A loop glycine, with no side chain to shield its backbone, was the most distinctive residue of the site addressed by a nanobody (VHH) on a CENP-V/GFA domain-containing protein from Alphaproteobacteria. All structures and binding effects described here were computed, and none was measured.

Target sequence: MSDSTIHSGGCNCGALRLEARGAPKRVGLCHCQTCRRQSGSAYSAFVVWDRDRVTISGPAHMWRAATEQRHFCPNCGAPVFALDGGPEIEVRLGCLDAAPSGLVPGYELWVGRREHWAVPVEHAAQYPRNRDDGGSPPLSDPVQ

Starting nanobody sequence: EVQLVESGGGLVQAGGSLRLSCVASGITIGDGFYAWYRQPPGNERDWVATIFDGGTKYADSVKGRFTVSRDNAKNTLYLQMNSLEPEDTATYYCWDIIRQIWGQGTLVTVSS

This is the structural model for those sequences.
């Protein structure tokens, strides 16, 4: 209840912005194929808040992936956030204005796809798939 | 001005049913992202259900008892609540997830 921190961020061109209030619920890395392709990186770093803690302004286009809508700026293309119909929002850590952000991943997903040169985050839980092993089926190539 | 106005709340006995409505003005609901939240007395707001272009999702506490739907001809969202329990007592709000607009709320009281 003491956390009045504001985390601001957005896309490259400034059209799509967000502000997240308070401490995030969790911070993670995902090595799955969808996250690799959408980020254009070997993995995606992301931050989760309750959806009602995050204010979004400006235009966003979305792409409907297998389990979530992934939102990006229509002007500059930057991926910024994702929604899955639940009560949370996933924000791309790289979109936060503060760099370094001070946020540390507590877990990594799909670790069998981690590049051999990448070192696991110390003390982060290492998951072979998503955090809910009984939830979604394995994505045999979720970027269909 | 975009507004969401909930209605349909009231007093109902445990086991009963209610249907809540959320009428939108100033915007067309379409296939957009909308949620129902509830705030029990003295507690924080809890997510109940979402309707969006990918379908519907429900909190575990209401799954199987509540159904969210929309009627685009009437520009209205609905929450059908069946098998109500005293723990369902709360003020219910509809929320435009993308525009972040809340309704004023409608009170549901479930008596034992």
């Amino acid at each position: 209840m003491s956390d009045s921190t504001i985390h601001s961020g957005g896309c490259n061109c400034g059209a799509l912005r967000l502000e997240a209030r308070g401490a995030p619920k969790r911070v993670g890395l995902c090595h799955c194929q969808t996250c690799r392709r959408q980020s254009g990186s070997a993995y995606s770093a992301f931050v989760v808040w309750d959806r009602d803690r995050v204010t979004i302004s400006g235009p966003a286009h979305m792409w409907r992936a297998a389990t979530e809508q992934r939102h990006f700026c229509p002007n500059c293309g930057a991926p910024v956030f994702a929604l899955d119909g639940g009560p949370e929002i996933e924000v791309r850590l790289g979109c936060l204005d503060a760099a370094p952000s001070g946020l540390v991943p507590g877990y990594e997903l799909w670790v069998g796809r981690r590049e051999h040169w990448a070192v696991p985050v110390e003390h982060a839980a290492q998951y072979p798939r998503n955090r809910d092993d009984g939830g979604s089926p394995p994505l045999s190539d979720p970027v269909q | 001005e975009v507004q969401l106005v909930e209605s349909g709340g009231g007093l109902v006995q445990a086991g009963g049913s209610l249907r809540l409505s959320c009428v939108a003005s100033g915007i067309t609901i379409g296939d957009g992202f909308y949620a129902w939240y509830r705030q029990p007395p003295g507690n924080e707001r809890d997510w109940v259900a979402t309707i969006f272009d990918g379908g519907t999702k429900y909190a575990d506490s209401v799954k199987g008892r509540f159904t969210v739907s929309r009627d685009n001809a009437k520009n209205t969202l609905y929450l059908q609540m069946n098998s109500l329990e005293p723990e369902d007592t709360a003020t219910y709000y509809c929320w435009d997830i993308i525009r972040q607009i809340w309704g004023q709320g409608t009170l549901v009281t479930v008596s034992s």

Residues were numbered sequentially along each chain, without an antibody numbering scheme. In the starting model, that glycine, target Gly85, was surrounded by binder Phe33 of CDR1 and Thr50, Phe52 and Lys57 of CDR2, while framework Trp47 lay against target Gly86 and Pro87. CDR3 met target Arg51 and Asp52 in a helix and Thr55 and Ile56 in a strand. Each trial was compared with the working design, the best obtained up to that point.

The first trial combined F52V in CDR2 with W95Y in CDR3, and in this binder the pair was predicted to reduce binding sharply. Binder Phe52 had covered target Asp84 and Gly85, and binder Trp95 had rested against target Arg51 and Asp52. The variant could not be placed reliably on the target. Both changes shrank a broad side chain, but their effects could not be separated.

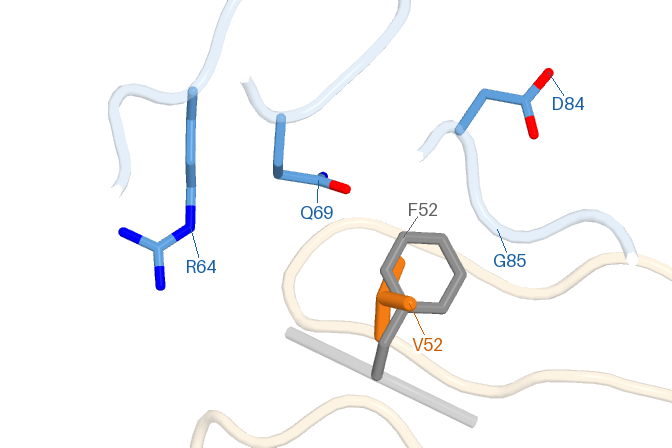
The F52V change near target Arg64, Gln69, Asp84 and Gly85, with the old side chain gray, the new one orange and target residues blue. Only one of the repeated predictions is pictured each time, with dashes for its possible hydrogen bonds; only those that persist from model to model count as bonds in the text.

Where F52L was made alone, predicted affinity fell steeply. No dependable binding arrangement emerged. Leucine preserved the hydrophobicity of binder position 52 but lacked a flat ring, which probably suited the exposed backbone of target Asp84 and Gly85.

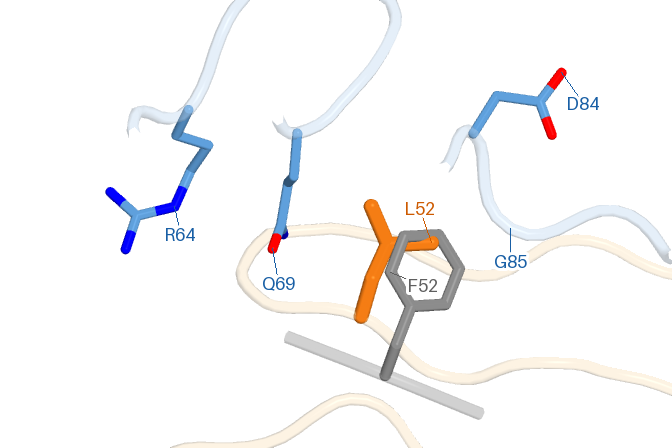
The F52L change with target Arg64, Gln69, Asp84 and Gly85.

Judged against the working design, G54Q in CDR2 conferred greatly diminished binding in the prediction. Binder Gly54 had only grazed target Arg64, and the glutamine variant had no well-defined placement. So marginal a contact did not explain the loss.

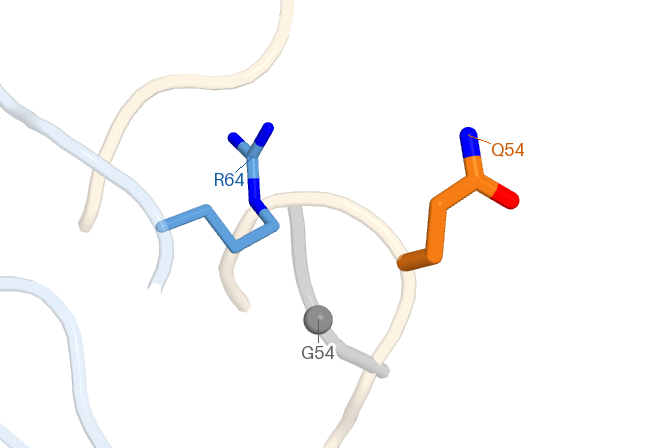
The G54Q change with target Arg64.

Carrying F52M, the binder was predicted to bind far worse than the working design. Its position on the target again became uncertain. A flexible methionine apparently replaced the ring over target Asp84 and Gly85 no better than leucine had, and the starting sequence remained the working design.

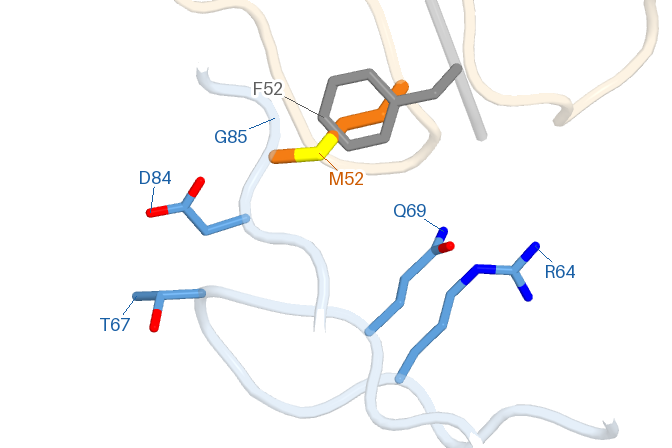
The F52M change with target Arg64, Thr67, Gln69, Asp84 and Gly85.

The computed outcome of Q100D, in CDR3, was essentially no change in engagement of the target. Binder Gln100 had lain against target Thr55 and hydrogen-bonded to the backbone of Ile56, whereas the shorter aspartate scarcely reached either. Elsewhere, binder Ile98 gained contact with target His71, and binder Asp53 lost its hydrogen bond to target Gln69. Gains and losses may have balanced, and the change was not kept.

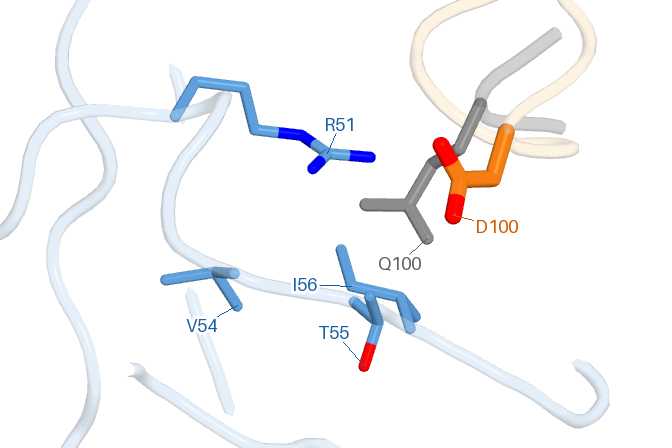
The Q100D change with target Arg51, Val54, Thr55 and Ile56.

The binder with F52W was expected to bind the target more avidly than the working design. The tryptophan lay against target Gly85 but lacked the contact that phenylalanine had made with Asp84, so the contacts alone did not explain the gain. Together with the leucine and methionine results, it suggested that a broad aromatic face suited this glycine backbone. F52W was carried forward.

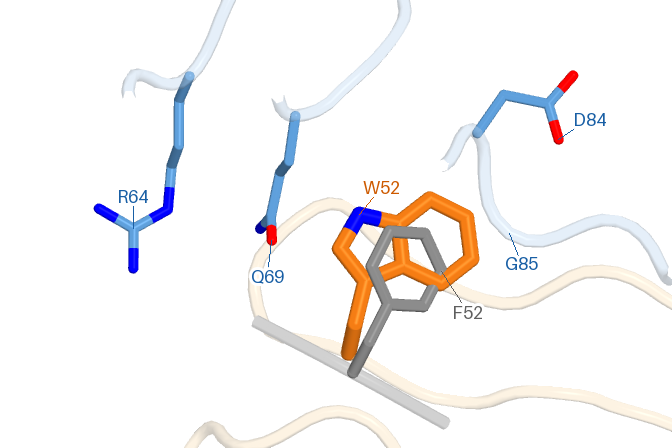
The F52W change with target Arg64, Gln69, Asp84 and Gly85.

In this updated binder, F33H in CDR1 together with W95G was predicted to reduce binding severely. Binder Phe33 had contacted target Gln69, Leu83 and Gly85, and the variant yielded no trustworthy complex. Histidine put a more polar ring next to target Leu83, while glycine removed the whole side chain facing target Arg51 and Asp52. Either could have been responsible.

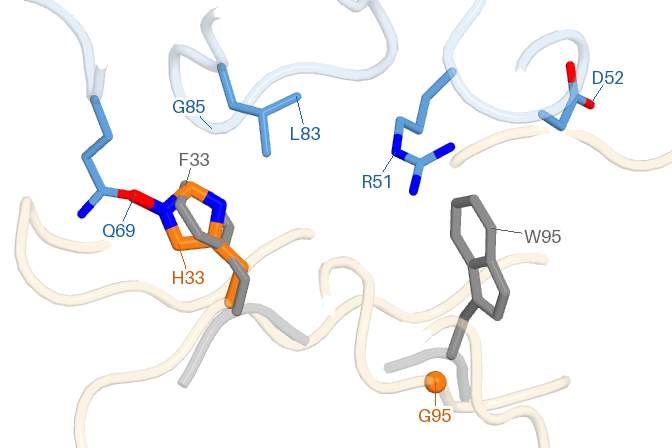
The F33H and W95G changes with target Arg51, Asp52, Gln69, Leu83 and Gly85.

Where T50H was made in CDR2, modelled affinity dropped markedly. Binder Thr50 had sat against target Gly85 and formed a hydrogen bond with its backbone. The histidine variant could not be positioned with confidence, plausibly because a larger side chain could not keep that close, polar fit.

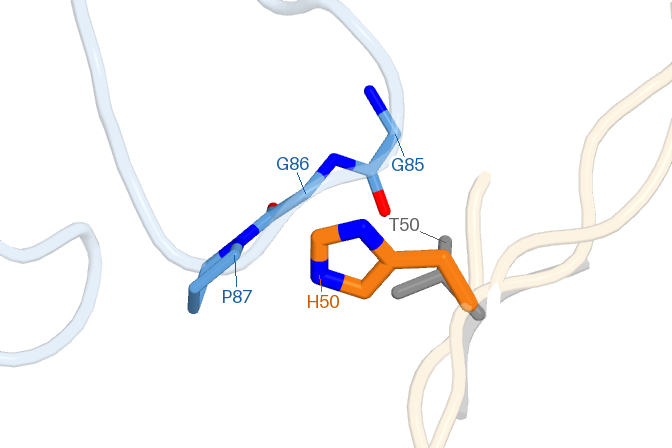
The T50H change, laid onto the earlier design's pose, with target Gly85, Gly86 and Pro87.

Judged against the working design, W95F with I98V, both in CDR3, conferred much weaker predicted binding. Binder Trp95 had adjoined target Arg51 and Asp52, while binder Ile98 had only brushed target Arg51, His71 and Leu83. No reliable complex was obtained. Every variant lacking Trp95 had fared badly, which suggested a need for the large indole, although each had also carried a second change.

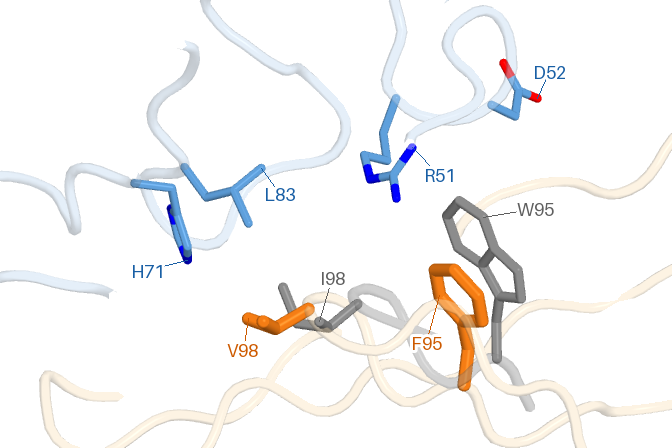
The W95F and I98V changes with target Arg51, Asp52, His71 and Leu83.

Carrying I97M and Q100E in CDR3, the binder was computed to bind better than the working design. Binder Met97 preserved both the packing against target Arg51 and the hydrogen bond to it, which came from the binder's backbone. Binder Glu100 kept the contact with target Thr55 and the hydrogen bond to the Ile56 backbone, and added a salt bridge to Arg51. Binder Trp52 also gained contact with target Asp84. Glutamate plausibly supplied charge with the reach that aspartate had lacked, but neither change was tested alone. Both were retained.

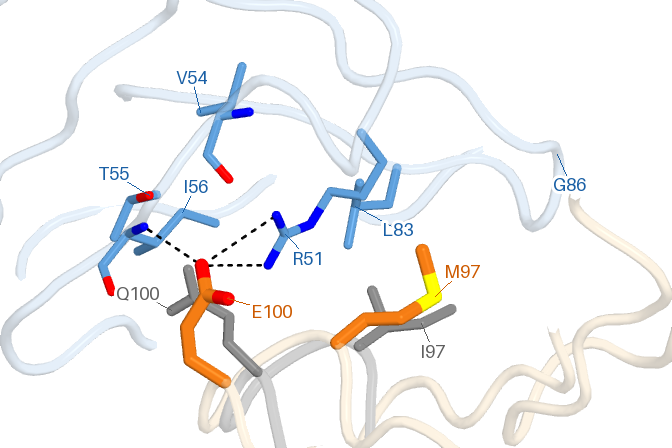
The I97M and Q100E changes with target Arg51, Val54, Thr55, Ile56, Leu83 and Gly86.

The predicted outcome of T50K with I98V was a large loss of engagement. In the working design, binder Thr50 was hydrogen-bonded to target Gly85 and binder Ile98 leaned on target Phe81. The variant had no settled placement. Lysine, like histidine, may have been too large for position 50, but a contribution from the shorter valine could not be excluded.

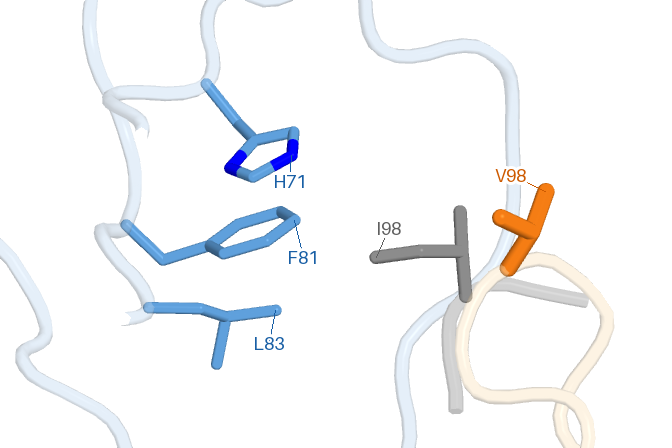
The I98V change, laid onto the earlier design's pose, with target His71, Phe81 and Leu83.

The binder with F33M was expected to bind more avidly than the working design. Binder Met33 contacted target Gln69, Leu83 and Gly85, just as phenylalanine had, so no new partner accounted for the improvement. A pliable, nonpolar side chain may have fitted among them more closely than a rigid ring. F33M joined the working design.

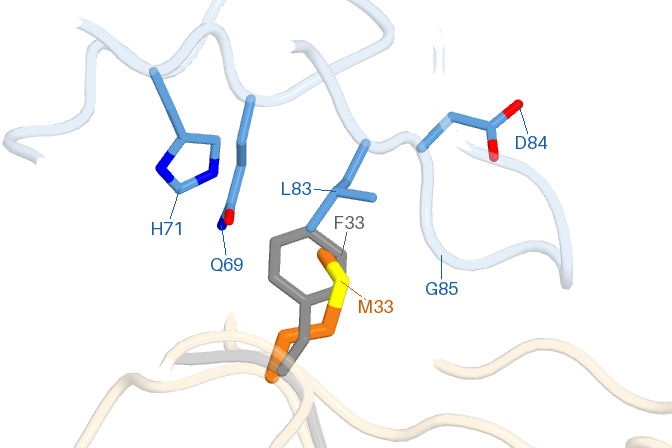
The F33M change with target Gln69, His71, Leu83, Asp84 and Gly85.

In this binder, D53Y in CDR2 left predicted binding about the same. Binder Asp53 had by then formed a salt bridge with target Arg64. Tyrosine instead lay against Arg64 and Gln69 and hydrogen-bonded to the backbone of target Ala65 and Glu68. Binder Asp31 of CDR1 took over the salt bridge, while binder Ile98 lost a contact with target His71. The exchange appeared roughly even, and the working design stayed as it was.

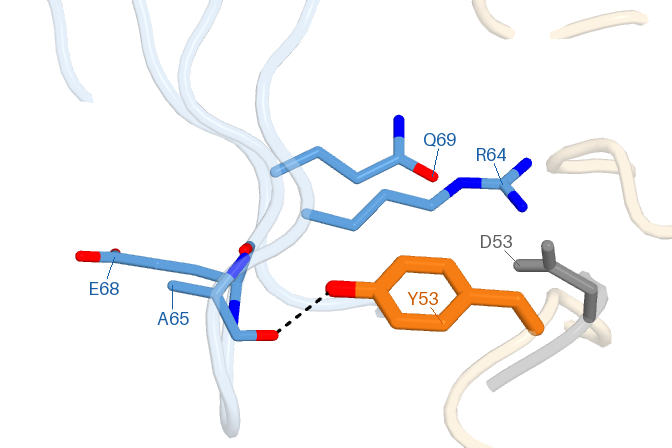
The D53Y change with target Arg64, Ala65, Glu68 and Gln69.

Where D53Y and G54L were made together, predicted affinity climbed. Binder Tyr53 and Asp31 made the same contacts as in the preceding trial, and the contact between binder Ile98 and target His71 was again lost. Binder Leu54 rested against target Thr67, where glycine had made no lasting contact, and binder Trp52 extended to target Glu68 and Gln69. Because D53Y alone had been neutral, the gain was attributable to leucine in the presence of Tyr53. Its contrast with the earlier glutamine could have reflected either its nonpolar character or its altered neighbors. Both changes were carried forward.

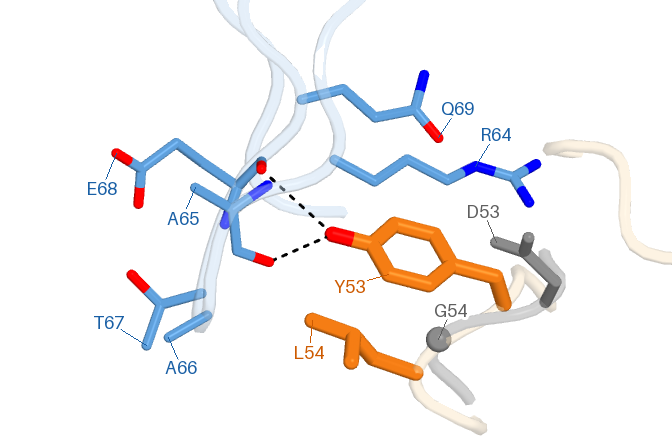
The D53Y and G54L changes with target Arg64, Ala65, Ala66, Thr67, Glu68 and Gln69.

Judged against the working design, Y53L conferred diminished binding in the prediction. Binder Leu53 still met target Arg64 but lost the contact with Gln69 and, having no hydroxyl, the hydrogen bonds to the backbone of Ala65 and Glu68. The salt bridge from binder Asp31 to target Arg64 also disappeared. A new contact between binder Leu54 and target Glu68 apparently did not compensate, and Tyr53 was retained.

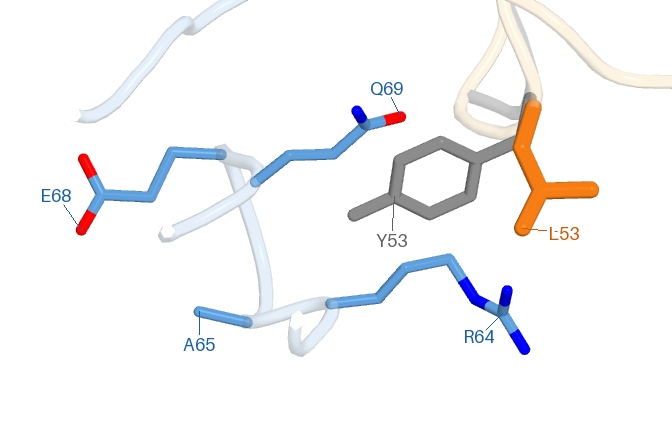
The Y53L change with target Arg64, Ala65, Glu68 and Gln69.

The best design overall carried F33M, F52W, D53Y, G54L, I97M and Q100E. It was predicted to bind far better than the starting nanobody, and its interface was modelled with confidence.

Final nanobody sequence: EVQLVESGGGLVQAGGSLRLSCVASGITIGDGMYAWYRQPPGNERDWVATIWYLGTKYADSVKGRFTVSRDNAKNTLYLQMNSLEPEDTATYYCWDMIREIWGQGTLVTVSS

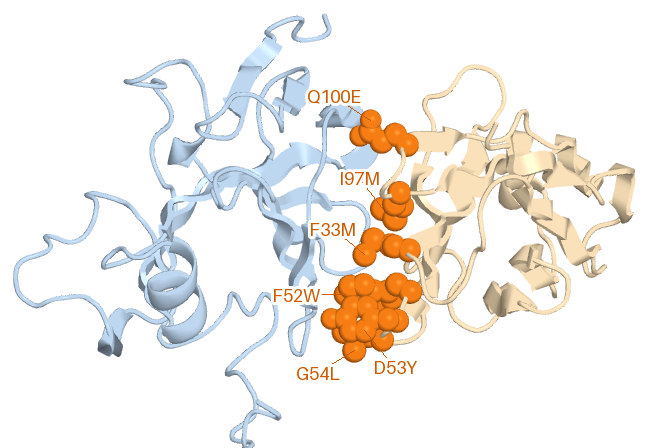
The whole final complex, with the target pale blue, the binder pale orange and the side chains that differ from the start shown as orange spheres.

Overall, the predictions favored close enclosure of the target loop around Gly85. This came from a broad aromatic at binder position 52, preferably tryptophan, a small hydrogen-bonding threonine at 50 and a flexible, nonpolar methionine at 33, supported by the unvaried Trp47 and Lys57. Along target Arg64 to Gln69, they favored binder Tyr53 for packing and backbone hydrogen bonds together with Leu54 against Thr67, while binder Asp31 paired with Arg64. At target Arg51, they favored keeping binder Trp95 and combining Met97 with a glutamate at 100, long enough to reach both the arginine and the Ile56 backbone. They disfavored aliphatic side chains at binder position 52, larger ones at 50, leucine in place of Tyr53 and, in the starting context, glutamine at 54. Replacing Trp95, shortening Ile98 and placing histidine at 33 were also disfavored, though only as parts of paired changes.